Nanobody variants against a ciliate dynein light chain

The site on this dynein light chain from Oligohymenophorea mixes charge with hydrocarbon. Its helices carry acidic and basic side chains among nonpolar ones, with a strand running alongside, and a binder must cover the greasy parts while accommodating the charges. Every structure and binding verdict here comes from computation, with no experiment behind it.

Target sequence: MENKDDRNKISVKGLDMTTDMEADAYEIALKALDRFSIEKDMAQYIKNEFDRLHEKYWHCIVGKQFGSSVTHDSKHYIYFYIGEMSFLLYRFG

Starting nanobody: QVQLQESGGGLVQAGGSLRLSCAVSGITISTFYTYWYRQAPGKQRELVAIILDSGNTYYADSAKGRFTISRDNTKNTVYLQMDNLKPEDTAVYYCNADDGSAAYWGQGTQVTVSS

Backbone model:
């Protein structure tokens, strides 16, 4: 299935995050998609960048299909898609 | 000193078009990811569109198919072309430039779409 318009779509499914941090999440996820082909490597990159830019410790899950339930610190949670790839990024503890 | 200055907002009838500009000084905009966000009264600020340093573009669901983000590197300016405007597009529109270490925001421009 080929749909050029869907590849450029960002869909935010959950958001509890400051706007500056939100913009960082999009930027770093887009860089991860450009630089890596394996979801685990994308997640590691995103988690490491957020640990460096914002207070530790962050957790990141990247994949095309998953369910999740997590506890997160206030203002430290985002769940979004870029095209078919979904990104869960949050901090707890 | 970095400045992002939005312009091009105003009052327009539903179905109409507007072109927003984000004129940038103090940085080279082509090395940044640039965003348009909007915020309607009583609502959270929401993403509208992104243009990468590469020129690749991404759109929120609400904007896709109607809005186009673009960049003119010689004018150091990012645009948002908004077509087929609807009353729910009424908001203050903000541009933002981010390179992972520094983030800059404009002051916003009001867009009002009447039925």

Numbering runs sequentially along each chain, without an antibody scheme. Swaps are always in the binder, and target residues are marked as such. Each variant is built on and compared with the incumbent, the best design so far.

The first variant is G100->L, in CDR3, where glycine makes a backbone hydrogen bond to target E27. For this binder, the swap is predicted to help binding greatly. Leucine gives up that bond but lies against target D24, E27, I28 and L53, probably burying nonpolar surface that glycine cannot cover. This variant becomes the incumbent.

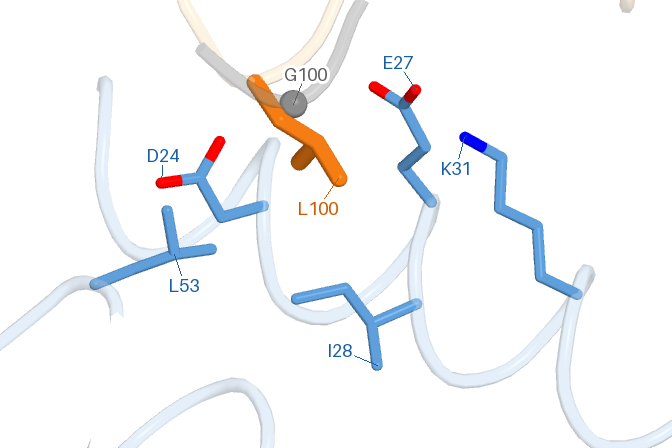
G100->L beside target D24, E27, I28, K31 and L53, with the old side chain gray, the new one orange and target residues blue. Only one of the repeated predictions is pictured each time, with dashes for its possible hydrogen bonds; only those that persist from model to model count as bonds in the text.

Y35->R changes a CDR1 tyrosine that hydrogen-bonds to the backbone of target A23 and rests on target A23 and Y26. For modelled binding, the swap is very harmful. Arginine keeps the hydrogen bond and adds a salt bridge to target E27, but loses target Y26, while binder I50 leaves target I10. The charge pair apparently cannot repay the lost packing.

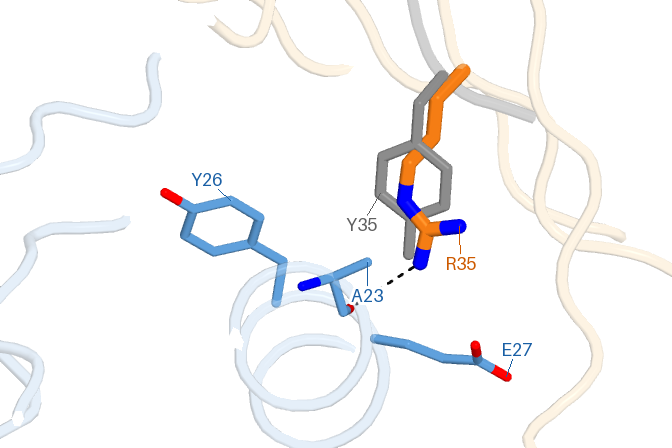
Y35->R with target A23, Y26 and E27.

D98->M replaces a CDR3 aspartate lying near the like charges of target D24 and E27. Predicted binding strength seems about level with the incumbent's. Methionine contacts target A23 and D24, but binder L100 loses target D24, so gains and losses may cancel. The swap is not kept.

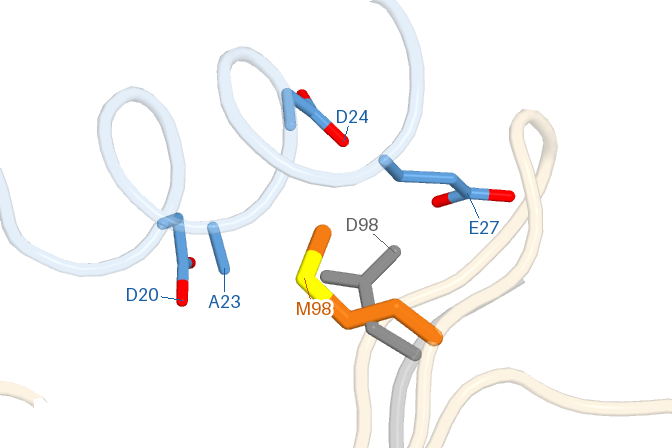
D98->M with target D20, A23, D24 and E27.

I50->G/L100->V alters CDR2's contact with target I10 and Y26, along with the leucine on target I28 and L53. The thing to know about this pair is that it sharply weakens the predicted interaction. No reliable pose emerges. Both swaps remove hydrocarbon, but their effects cannot be separated.

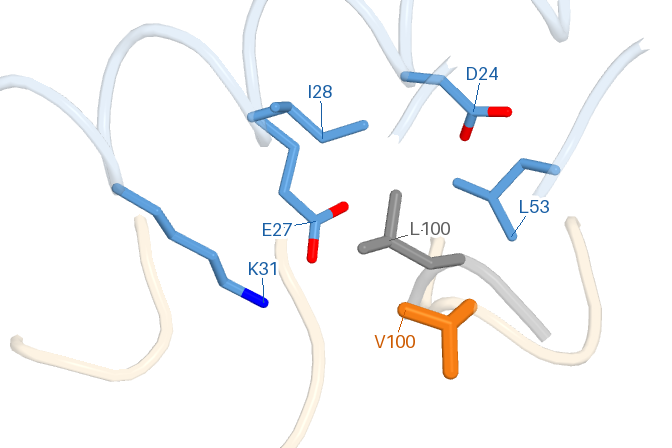
L100->V with target D24, E27, I28, K31 and L53, the variant laid onto the earlier design's pose.

Y33->N/L100->S changes the same leucine and a CDR1 ring lying on target E27, L30 and K31. Evaluated computationally, the pair hurts binding badly. Asparagine only grazes target E27, to which serine hydrogen-bonds. Binder L52 picks up target L30, but that probably cannot replace the lost packing.

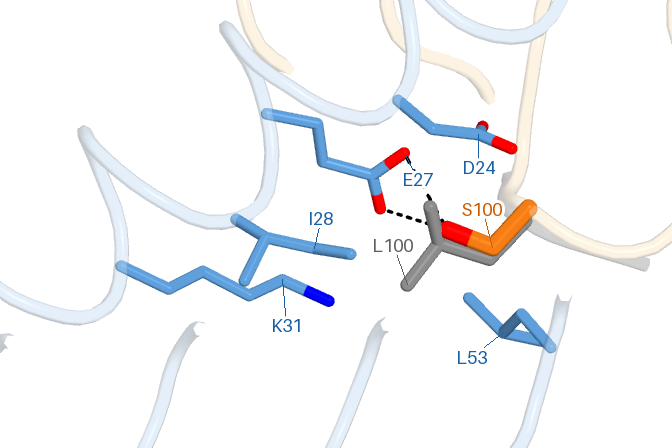
L100->S with target D24, E27, I28, K31 and L53.

F32->Y/L100->G pairs a CDR1 position lacking steady target contact with the leucine's position. Relative to the incumbent, it seems to strongly disfavor complex formation in the model. Tyrosine finds no steady contact either, and glycine regains its backbone bond to target E27. Since this undoes the first swap, the missing leucine is the likely cause.

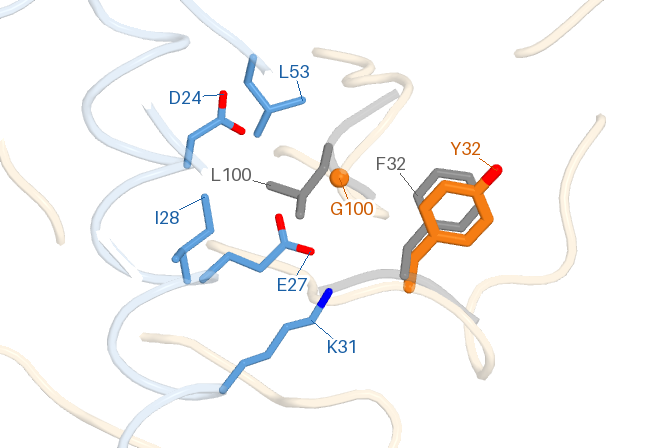
L100->G and F32->Y, with target D24, E27, I28, K31 and L53.

Y35->K returns to the tyrosine on target A23 and Y26. For this binder, it is predicted to hinder binding severely. Lysine still touches target A23 but loses both the hydrogen bond and target Y26. A flexible cation seems a poor substitute for the phenol ring.

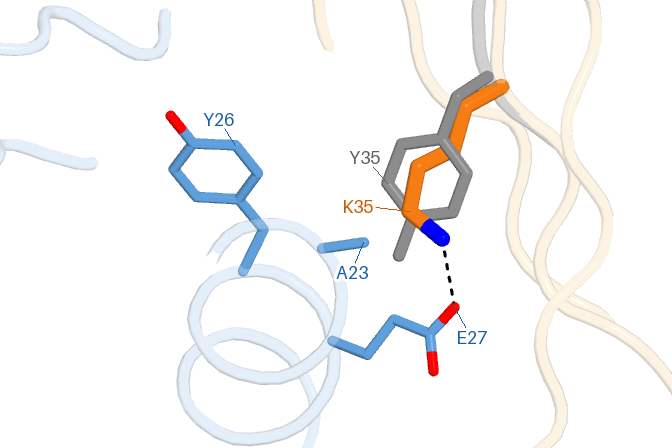
Y35->K with target A23, Y26 and E27.

Y59->I alters a CDR2 residue whose backbone hydrogen-bonds to the backbone of target N8 and I10. For predicted binding, the swap is very harmful, and the model settles on no trustworthy pose. Those bonds do not directly involve the side chain, so the contacts leave this unexplained. Perhaps the ring helps hold the backbone in position.

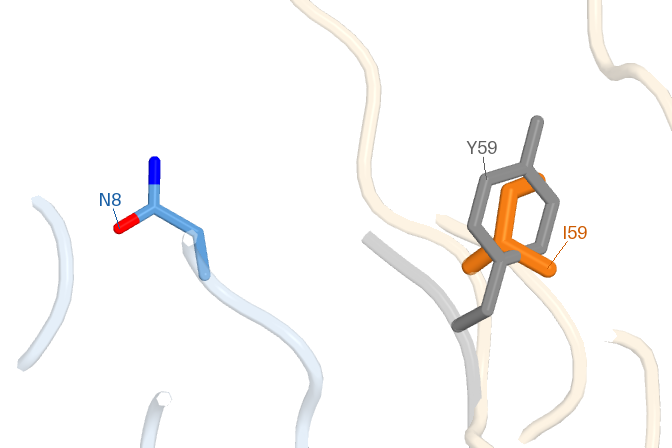
Y59->I with target N8.

Y58->E/L100->V changes a CDR2 tyrosine nestled against target N8, I10, L30 and I82, plus the leucine on target I28 and L53. Computed binding strength seems far lower than the incumbent's, again without a dependable pose. A carboxylate should suit that largely nonpolar patch poorly, though valine may share the blame.

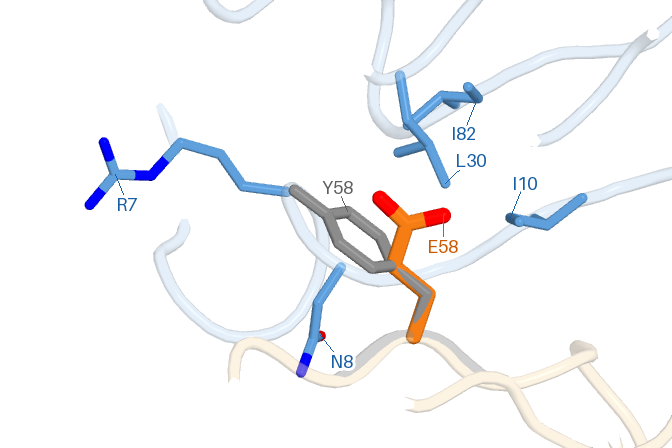
Y58->E with target R7, N8, I10, L30 and I82, the variant laid onto the earlier design's pose.

L100->S now comes alone, replacing the side chain that covers target D24, E27, I28 and L53. The thing to know is that it greatly weakens the modelled interaction. Serine hydrogen-bonds to target E27 through both backbone and side chain, yet these bonds seem worth less than leucine's packing. This swap alone could account for the earlier result with Y33->N.

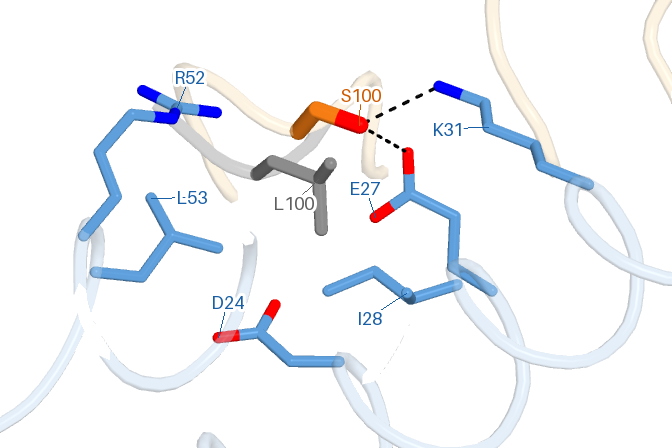
L100->S with target D24, E27, I28, K31, R52 and L53.

D98->S/D99->N replaces two CDR3 aspartates, the first near target D24 and E27, the second just brushing target E27. On evaluation, the pair helps predicted binding. Both new residues touch the target only lightly, while binder L52 gains target L30 and binder Y33 loses target K31. Less repulsion from the acidic helix is plausible, but D98->M also removed a charge without benefit, and neither swap can be credited alone. The pair joins G100->L in the new incumbent.

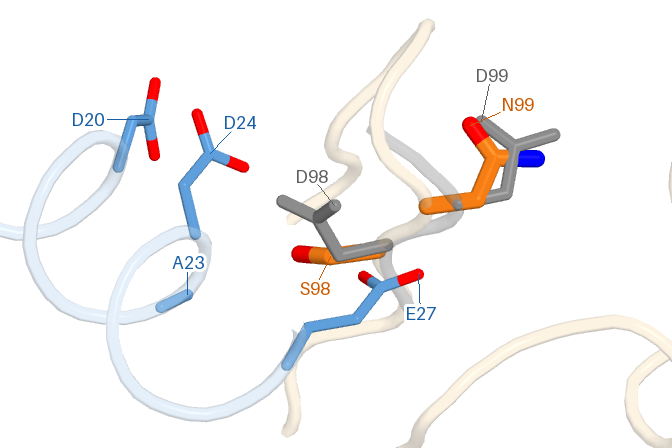
D98->S and D99->N with target D20, A23, D24 and E27.

Y35->W exchanges the tyrosine that bonds to target A23 and leans on target Y26. Relative to the incumbent, it is expected to disfavor complex formation strongly. Tryptophan spreads over target T19, E22, A23 and Y26 but loses the hydrogen bond. Binder Q44 and R45 gain bonds to the target backbone while binder L100 leaves target L53, suggesting that the larger ring shifts the pose. Of the residues tried here, only tyrosine both makes the bond and contacts target Y26.

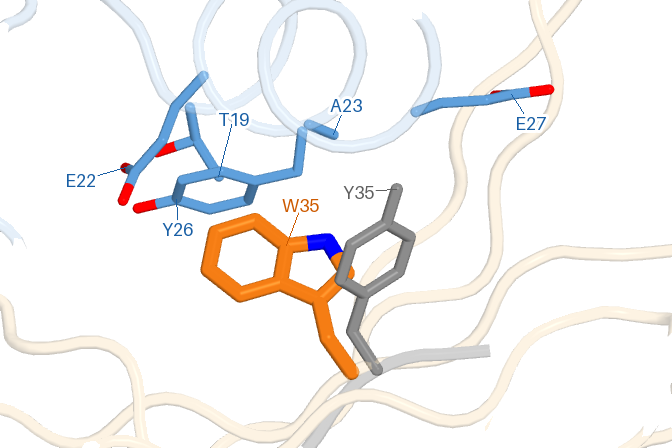
Y35->W with target T19, E22, A23, Y26 and E27.

I50->P/L100->I changes the isoleucine on target I10 and Y26 and the leucine on target I28 and L53. For this binder, the pair is predicted to hinder binding greatly. Proline keeps only target I10, and the new isoleucine merely skims target K31, E49 and R52. Shape may matter as much as hydrophobicity, though either swap could be responsible.

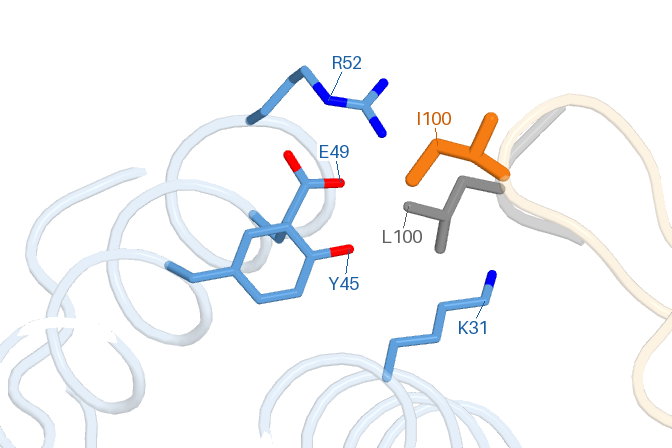
L100->I with target K31, Y45, E49 and R52, the old binder laid onto the new pose.

N99->F replaces an asparagine in light contact with target D24 and E27. For computed binding, the swap is very harmful. The ring hardly reaches target E27 and K31. Elsewhere, binder Y33 and I50 gain contacts, while binder Y35, D61 and L100 lose their packing on target A23, S11 and D24, respectively. The bulk may unsettle the fit while burying little.

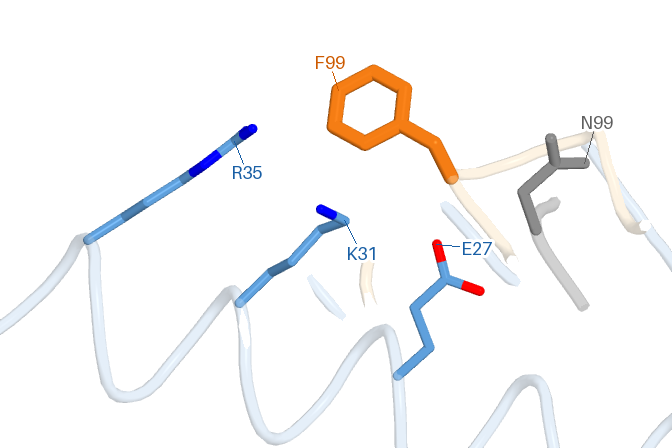
N99->F with target E27, K31 and R35.

L52->T changes a CDR2 leucine resting on target L30. Predicted binding strength seems higher than the incumbent's. Threonine scarcely touches target L30, so the contacts do not explain the gain. The swap is carried into the new incumbent.

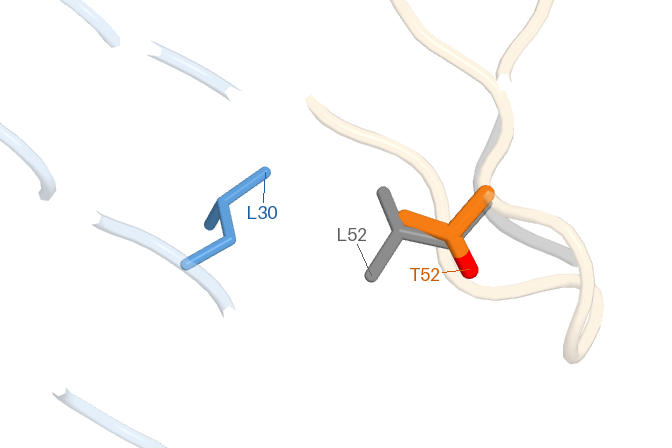
L52->T with target L30.

T57->Y/Y58->S alters a CDR2 threonine whose backbone bonds to target N8 and the tyrosine on target N8, I10, L30 and I82. The thing to know about this pair is that it weakens the predicted interaction. The new tyrosine only brushes target N8, serine no longer reaches target L30 or I82, and binder K64 loses its bond to target N8 and its packing on target D5. A ring at 57 apparently cannot stand in for one at 58, though neither swap is isolated.

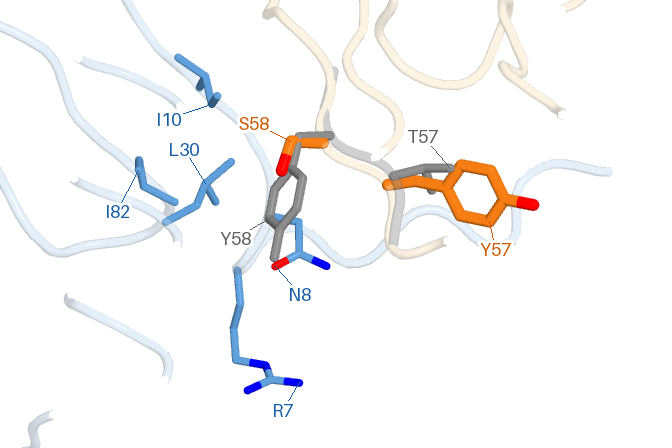
Y58->S and T57->Y with target R7, N8, I10, L30 and I82.

L100->E replaces the leucine on target D24, E27, I28 and L53. Evaluated in the model, it hurts binding. Glutamate forms salt bridges with target K31 and R52 but sits near the like charge of target E49. As with serine, polar bonds seem not to repay the lost nonpolar cover.

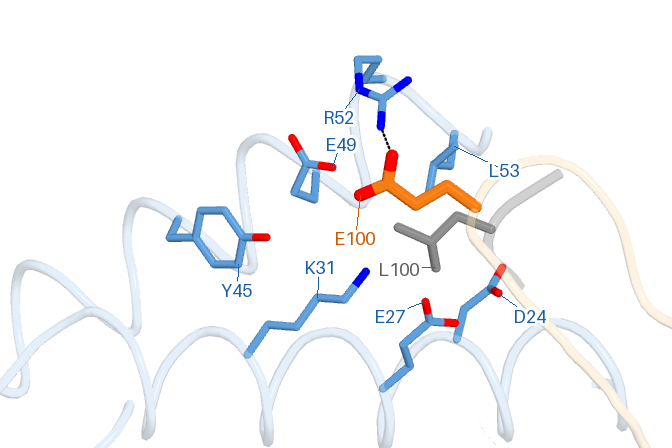
L100->E with target D24, E27, K31, Y45, E49, R52 and L53.

The best design overall is L52->T/D98->S/D99->N/G100->L. It is predicted to bind far better than the start, with a confidently modelled interface.

Final sequence: QVQLQESGGGLVQAGGSLRLSCAVSGITISTFYTYWYRQAPGKQRELVAIITDSGNTYYADSAKGRFTISRDNTKNTVYLQMDNLKPEDTAVYYCNASNLSAAYWGQGTQVTVSS

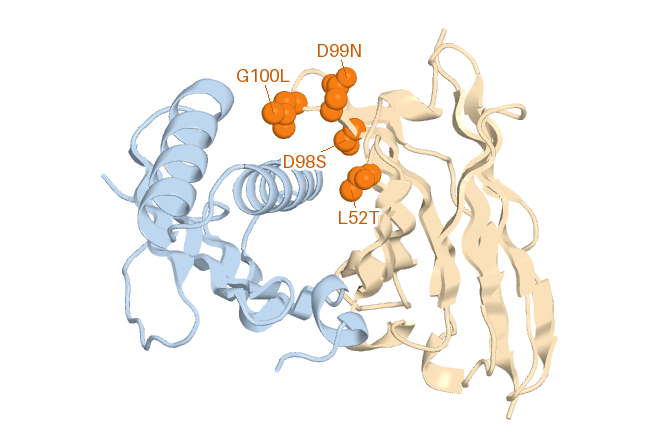
The whole final complex, with the target pale blue, the binder pale orange and side chains that differ from the start as orange spheres.

For this target, the predictions favor well-fitted packing over added charge pairs. They favor leucine at binder 100, covering target I28 and L53, and tyrosine at 35, bonding to target A23 while touching target Y26. They favor keeping Y59, whose backbone pairs with target N8 and I10. Binder Y58 on target I10, L30 and I82, I50 on target I10 and Y26, and Y33 on target E27 and L30 also look worth keeping, though they were changed only in pairs. Binder Y37, L47, D61, K64 and W105 add framework contacts that remain untested.

At the margins, the predictions favor modest, neutral, polar side chains: threonine at 52, and serine with asparagine at 98 and 99. They disfavor cations or tryptophan at 35, isoleucine at 59, phenylalanine at 99, and glycine, serine or glutamate at 100, even where the replacement brings a new hydrogen bond or salt bridge.